The starting design is an antibody Fv that sits against helices and neighbouring loops of a DUF2285 domain-containing protein from the Rhizobium/Agrobacterium group. Every structure here, and every gain, loss or neutral effect, is a computational estimate, not a measurement.

Target: MSDKLFSTRDEPLASEDLAVCRRVHEALCKRLDIDRSSEEAHRLGALIIELYRQGVHDETQLCLLAGGKQG

Starting design: VH: EVQLVQSGAEVKKPGASVKVSCKASGYGFGVDAYHWVRQAPGQGLEWIGYIDLLNGDTTYARKFQGRVTMTADTSTSTVYMELSSLRSEDTAVYYCARTPFYLGPFLEYWGQGTLVTVSS VL: DVQVTQSPSSLSASVGDRVTITCRSSQSLLNSDGINMLSWYLHKPGKAPQLLIYEASNRASGVPDRFSGSGSGTDFTLTISSLQPEDFATYYCQQVYETPFTFGQGTKVEIK

Predicted starting complex, target first:
Amino acid sequence: MSDKLFSTRDEPLASEDLAVCRRVHEALCKRLDIDRSSEEAHRLGALIIELYRQGVHDETQLCLLAGGKQG
Amino acid sequence: EVQLVQSGAEVKKPGASVKVSCKASGYGFGVDAYHWVRQAPGQGLEWIGYIDLLNGDTTYARKFQGRVTMTADTSTSTVYMELSSLRSEDTAVYYCARTPFYLGPFLEYWGQGTLVTVSS
Amino acid sequence: DVQVTQSPSSLSASVGDRVTITCRSSQSLLNSDGINMLSWYLHKPGKAPQLLIYEASNRASGVPDRFSGSGSGTDFTLTISSLQPEDFATYYCQQVYETPFTFGQGTKVEIK
């Protein structure tokens, strides 16, 4: 049975999941002084979605990981 | 850079269907929503609907429900809009546009447009 | 559905004039985060629309300083402080508060 690849990366995000990602993105842009129209904001958004799809759903953990231990 | 490249002009008869493609390049295909907007000759802009690639949601203006289907092919980074039961009033330039999930549905990037002509 | 209505439908102006276009919504566009869900676009024949203003007052990247947006709730304004030759176009507001994301009917700005 190969009618679907098993990959969490391709699963749709429910509205609740997306709301978490948006809140994290907004919080990080504010904390890190990132312009929301910047290329850095776009990369941050992609990182947040990737972490979420890998199973990191807690807002605090998302902020920690996406905000970078480097920052 | 982000680019949206649409398929070429189409000429159709009433009652037919048309499927317009919109190929995204650059950053962010799977993290954005894609909107379709049209402009008939001498008219303003009209929002048709969107497909949100993060949550799989499709939403269409009531005027188009039952006639429009929006889909995506992640392997080719392409979104599609299919409009069926075409009428002469559907003659328009059809645009795809995209918006990042975190800015709201503000249409930052637009395709070049696809002229669809419906004539008997 | 939320309706937005622009005023005027058309206007004639000279290079250097201050131009004001209004957009009125049938309901408030202020969301629960305090953000006005309204955008402005410029559209020239043969070209794709161009985003000018988002969130009612934020200029999109690359948009000249002469363009500004203001207003809140139901009443919004696009101002061009000193009209340039390249600004003769049709301008649209769009509400993005709720689907369907309706556009205003447009305001054509013509050379006098």

HC and LC mark the binder's heavy and light chains, each numbered sequentially, not by an antibody scheme. All three HC CDRs meet the target, with CDR-H3 reaching from target Cys21 to Ile49, while LC Glu55 forms a salt bridge with target Arg36.

## Step 1: HC Leu103 and LC Tyr54

This step puts arginine in place of HC Leu103, which rests against target Arg36, and lysine in place of LC Tyr54, which grazes target Arg36 and Ser37. The result is a large predicted loss. No reliable pose emerges. Two new positive charges near Arg36 could be repelled, though neither mutation is tested alone.

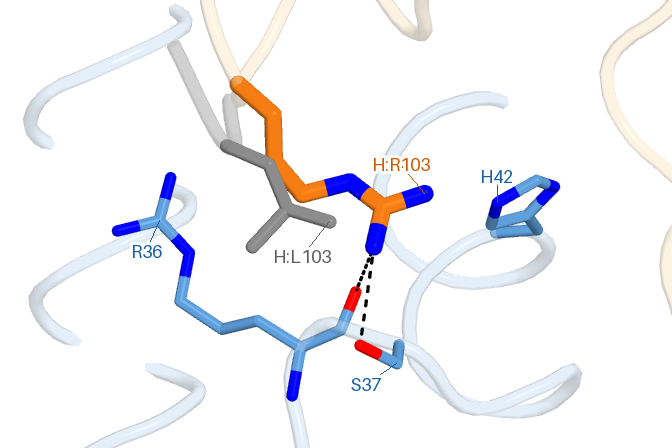
Arginine (orange) in place of HC Leu103 (gray), with target Arg36, Ser37 and His42 in blue. The close-ups each come from a single predicted structure, whose polar contacts are dashed; the text goes by what most predictions agree on, which may be fewer bonds.

## Step 2: HC Tyr102

Leucine goes in place of HC Tyr102, a CDR-H3 residue that lies against target His25, Ala41 and His42 and hydrogen-bonds to the His42 backbone. Predicted binding is sharply reduced. The variant cannot be placed with confidence, but leucine lacks both the ring and the hydroxyl, which probably explains the drop.

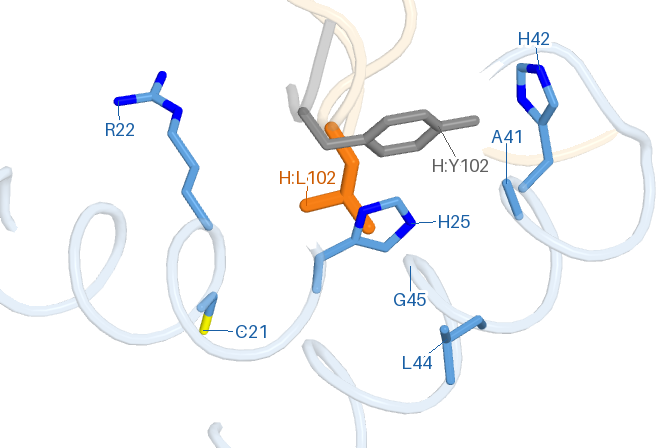
Leucine in place of HC Tyr102, overlaid on the earlier pose beside target His25, Ala41 and His42.

## Step 3: HC Phe101

Next is glycine in place of HC Phe101 in CDR-H3, which contacts target Cys21, Arg22, Gly45 and Ile49 and hydrogen-bonds to Arg22 through its backbone. This is predicted to destabilize the complex severely. The pose is uncertain; removing the ring likely empties a hydrophobic patch and loosens the loop.

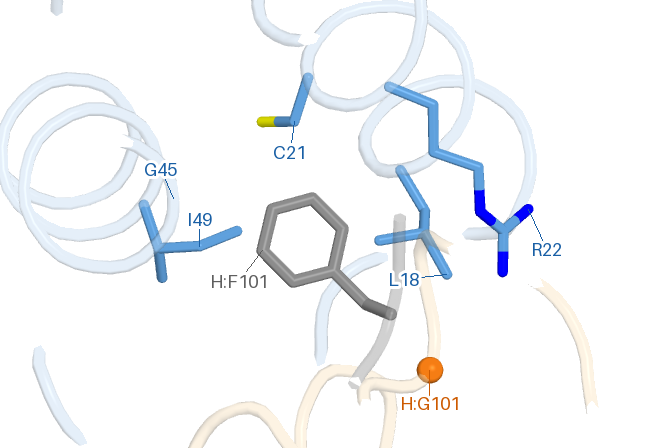
Glycine in place of HC Phe101, overlaid on the earlier pose beside target Cys21, Arg22, Gly45 and Ile49.

## Step 4: HC Val31 and Thr99

Threonine goes in place of HC Val31, which touches target Ile49 from CDR-H1, and serine in place of HC Thr99, which has no lasting target contact. Together they are predicted to improve binding, giving the best design so far. HC Thr31 still meets Ile49, HC Ser99 stays off the target, and HC Pro100 eases away from target His42. These contacts neither explain the gain nor assign it to one mutation.

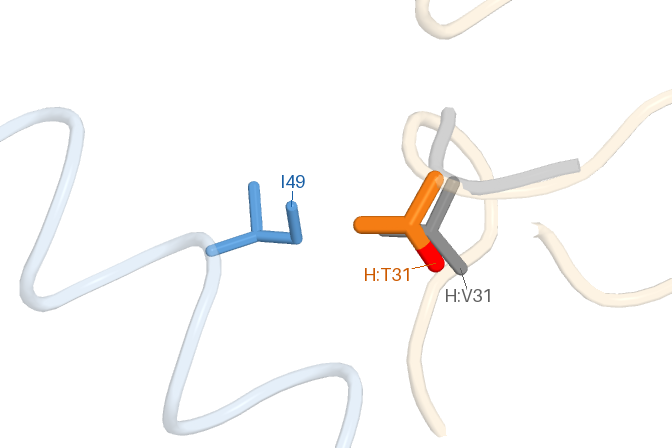
Threonine in place of HC Val31, next to target Ile49.

## Step 5: HC Tyr27 and LC Ser61

Here the mutations are isoleucine in place of HC Tyr27 and aspartate in place of LC Ser61. The tyrosine leans on target Arg43 and the serine on target Ser37 and Ser38, with their backbones hydrogen-bonded to target His42 and Ser37 respectively. The pair is far inferior by the score. HC Ile27 only touches His42, and HC Val2 loses its contact there. LC Asp61 keeps the serine's contacts but sits near target Asp35, so lost packing and charge repulsion may both contribute.

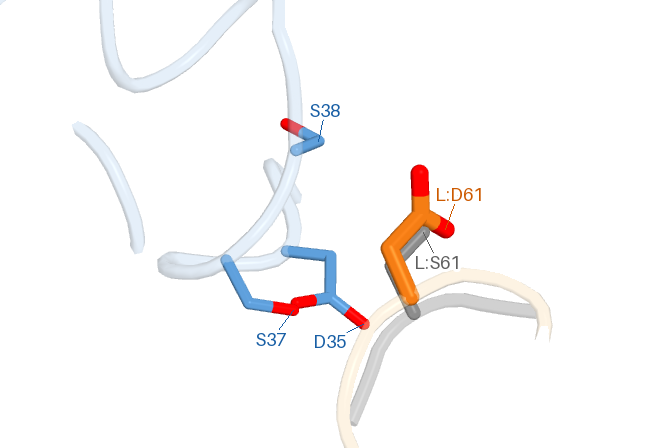
Aspartate in place of LC Ser61, with target Asp35, Ser37 and Ser38.

## Step 6: HC Pro100

Leucine in place of HC Pro100, a CDR-H3 residue now only brushing target His42, is predicted to impair binding. Leucine makes fuller contact with His42, but the HC Tyr27 backbone loses its hydrogen bond to that residue. The added bulk or freer backbone may disturb the local fit.

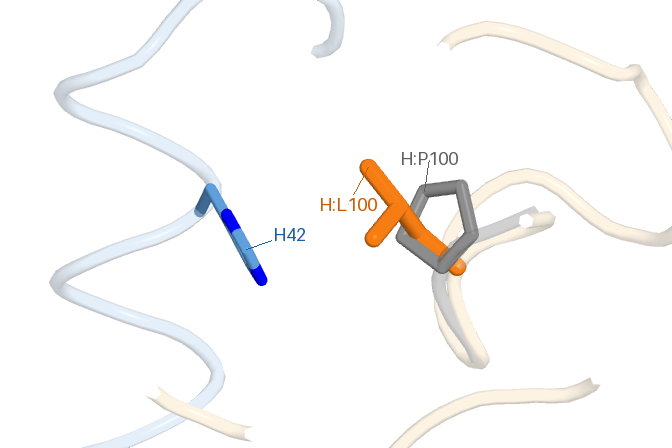
Leucine in place of HC Pro100, beside target His42.

## Step 7: HC Asn55

In CDR-H2, threonine goes in place of HC Asn55, which skims target Pro12, Leu13 and Leu18. Predicted binding is improved, and the mutation is carried forward. The contacts stay just as light and offer no clear explanation, although a less polar side chain may suit these nonpolar neighbours.

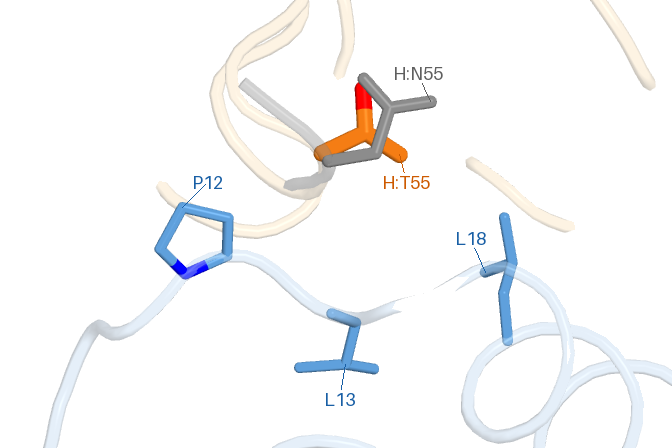
Threonine in place of HC Asn55, near target Pro12, Leu13 and Leu18.

## Step 8: HC Thr58

Isoleucine goes in place of HC Thr58, a CDR-H2 residue without a persistent target contact. Predicted binding is essentially unchanged, so threonine stays. Isoleucine also remains off the target, and a new contact between HC Asp32 and target His42 brings no evident benefit.

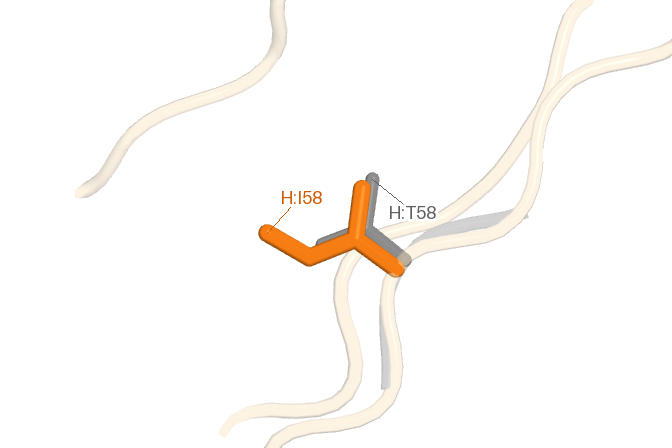
Isoleucine in place of HC Thr58, with no target residue close enough to draw.

## Step 9: LC Phe101

This step tries tyrosine in place of LC Phe101 in CDR-L3, which does not regularly engage the target. The variant is about level by the score and is not kept. The hydroxyl finds no target partner. Elsewhere, HC Asp32 meets target His42, and HC Glu1 approaches the like-charged target Glu39.

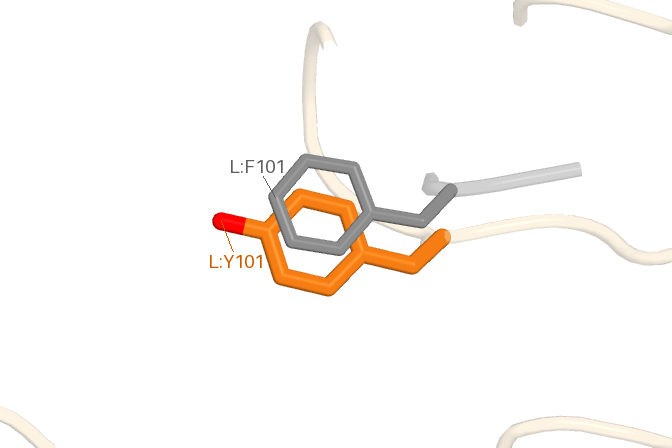
Tyrosine in place of LC Phe101, with no target residue within drawing range.

## Step 10: HC Tyr102 and LC Ala60

Histidine goes in place of HC Tyr102, whose contacts now include target Gly45, and tyrosine in place of LC Ala60, which grazes target Ser37. The outcome is a predicted loss. LC Tyr60 settles against Ser37. HC His102 retains target His25, Ala41 and His42, but loses Gly45 and shifts its hydrogen bond to the target Arg36 backbone. Around His42, HC Pro100 and Glu108 gain interactions while HC Val2 and Asp32 lose them. The smaller ring may fit less well, but the two effects cannot be separated.

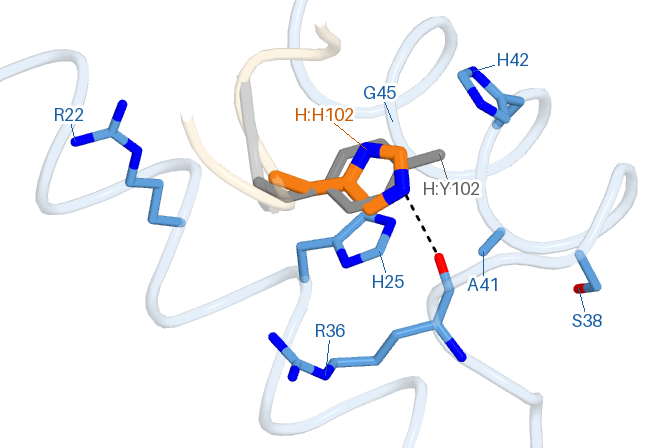
Histidine in place of HC Tyr102, among target His25, Arg36, Ala41, His42 and Gly45.

## Step 11: LC Asn58

Serine in place of LC Asn58, a CDR-L2 residue at the edge of target Arg36, leaves predicted binding about the same and is not adopted. Serine's contact is equally faint, suggesting that neither side chain contributes much.

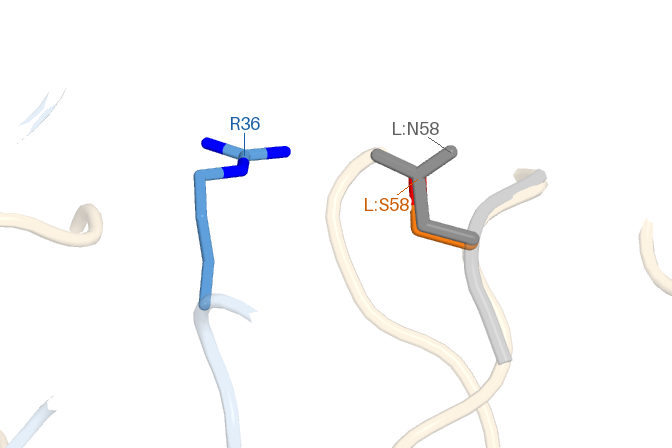
Serine in place of LC Asn58, near target Arg36.

## Step 12: LC Ala60

Serine goes in place of LC Ala60, which lightly touches target Ser37. There is no appreciable predicted gain or loss, and the best design so far stands. The contact remains marginal, with no new hydrogen bond to the target.

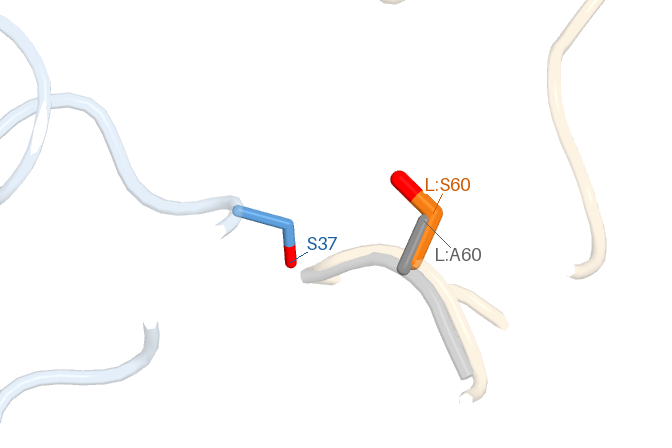
Serine in place of LC Ala60, near target Ser37.

## Step 13: HC Glu108

Leucine goes in place of HC Glu108, which lies against target Ser37 from CDR-H3. The variant is superior by the score and becomes the best design so far. Leucine keeps that contact, while HC Tyr109 gains packing against target Glu39 and His42. Removing a negative charge may let this stretch settle closer to the acidic Glu39.

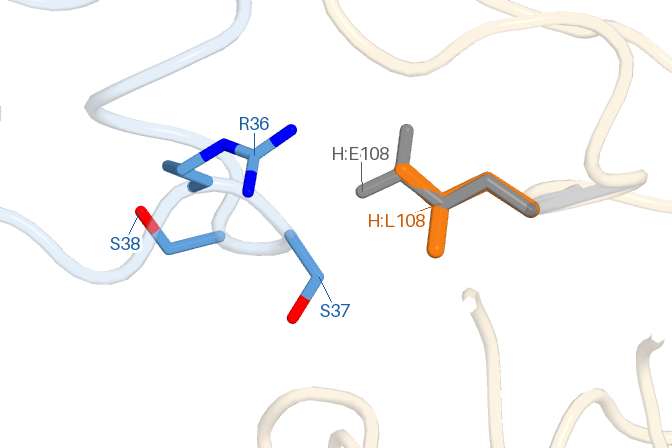
Leucine in place of HC Glu108, with target Arg36, Ser37 and Ser38.

## Step 14: HC Phe101

Threonine goes in place of HC Phe101, which now covers target Leu18 as well as Cys21, Arg22, Gly45 and Ile49. This is predicted to impair binding greatly. The backbone hydrogen bond to Arg22 survives, but packing shrinks to Leu18 alone, and HC Val2 and Tyr27 lose interactions with target His42. As with glycine, a small residue apparently cannot fill the ring's space.

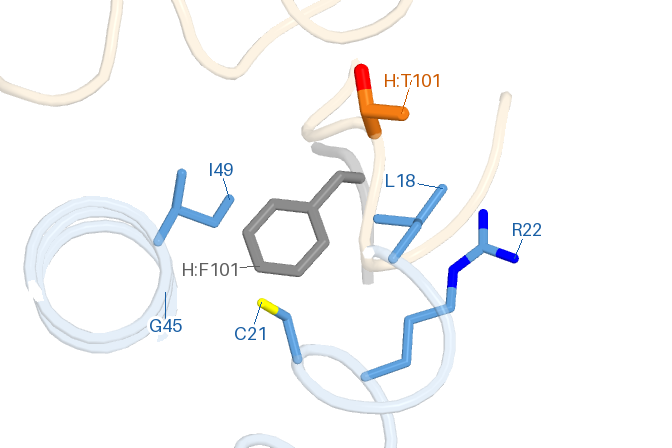
Threonine in place of HC Phe101, with target Leu18, Cys21, Arg22, Gly45 and Ile49.

## Step 15: HC Arg98 and Tyr102

Tyrosine goes in place of HC Arg98, which brushes target His42, and threonine in place of HC Tyr102, which spans target His25, Ala41, His42 and Gly45. A large predicted loss follows. HC Tyr98 contacts and hydrogen-bonds to His42, but HC Thr102 keeps only His25, and HC Asp32 loses its bond to His42. Losing the ring at HC position 102 is a plausible cause, consistent with step 2, though the other mutation may contribute.

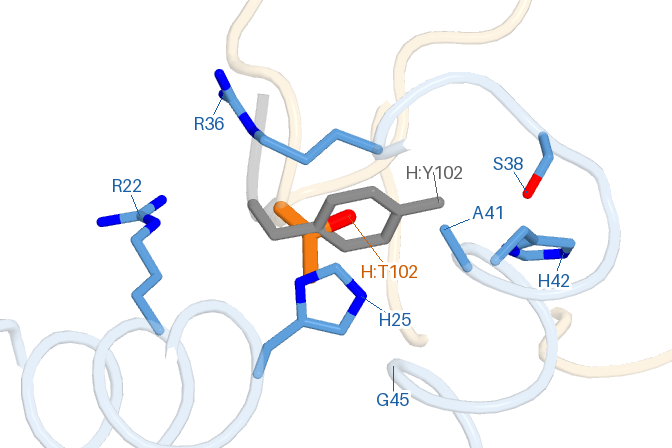
Threonine in place of HC Tyr102, with target His25, Ala41, His42 and Gly45.

## What the predictions favor

The best design overall comes from step 13 and is far superior to the start by the score. It carries HC Thr31, Thr55, Ser99 and Leu108, with the LC unchanged.

Final design: VH: EVQLVQSGAEVKKPGASVKVSCKASGYGFGTDAYHWVRQAPGQGLEWIGYIDLLTGDTTYARKFQGRVTMTADTSTSTVYMELSSLRSEDTAVYYCARSPFYLGPFLLYWGQGTLVTVSS VL: DVQVTQSPSSLSASVGDRVTITCRSSQSLLNSDGINMLSWYLHKPGKAPQLLIYEASNRASGVPDRFSGSGSGTDFTLTISSLQPEDFATYYCQQVYETPFTFGQGTKVEIK

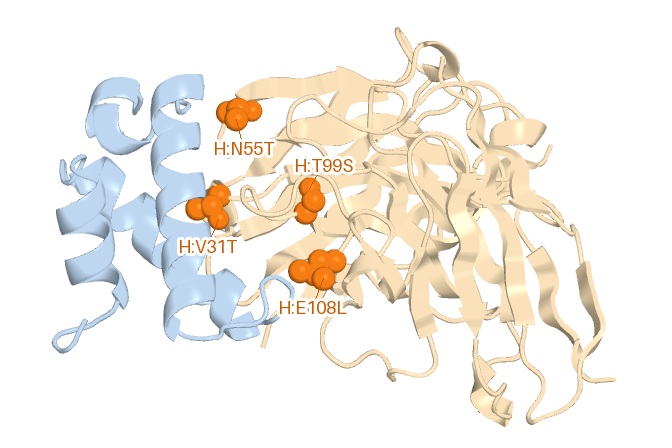
The final complex, with the target pale blue, the binder pale orange and side chains that differ from the start as orange spheres.

The predictions favor two aromatic residues at the centre of CDR-H3: HC Phe101 over the largely nonpolar patch between target Leu18 and Ile49, and HC Tyr102 against target His25 and Ala41, bonded to the His42 backbone. Around them, HC Tyr27 and Asp32 hydrogen-bond to target His42, and HC Leu54 pairs backbones with target Leu13. HC Leu103 and LC Tyr54, Glu55 and Ser61 hold the target loop from Arg36 to Ser38.

Predicted gains come at the margins, from threonine at HC 55, leucine at HC 108, and HC Thr31 with Ser99 as a pair. The predictions argue against shrinking either central aromatic or putting leucine at HC 100. More tentatively, since the evidence comes from paired mutations, they disfavor positive charge near target Arg36 and negative charge near target Asp35.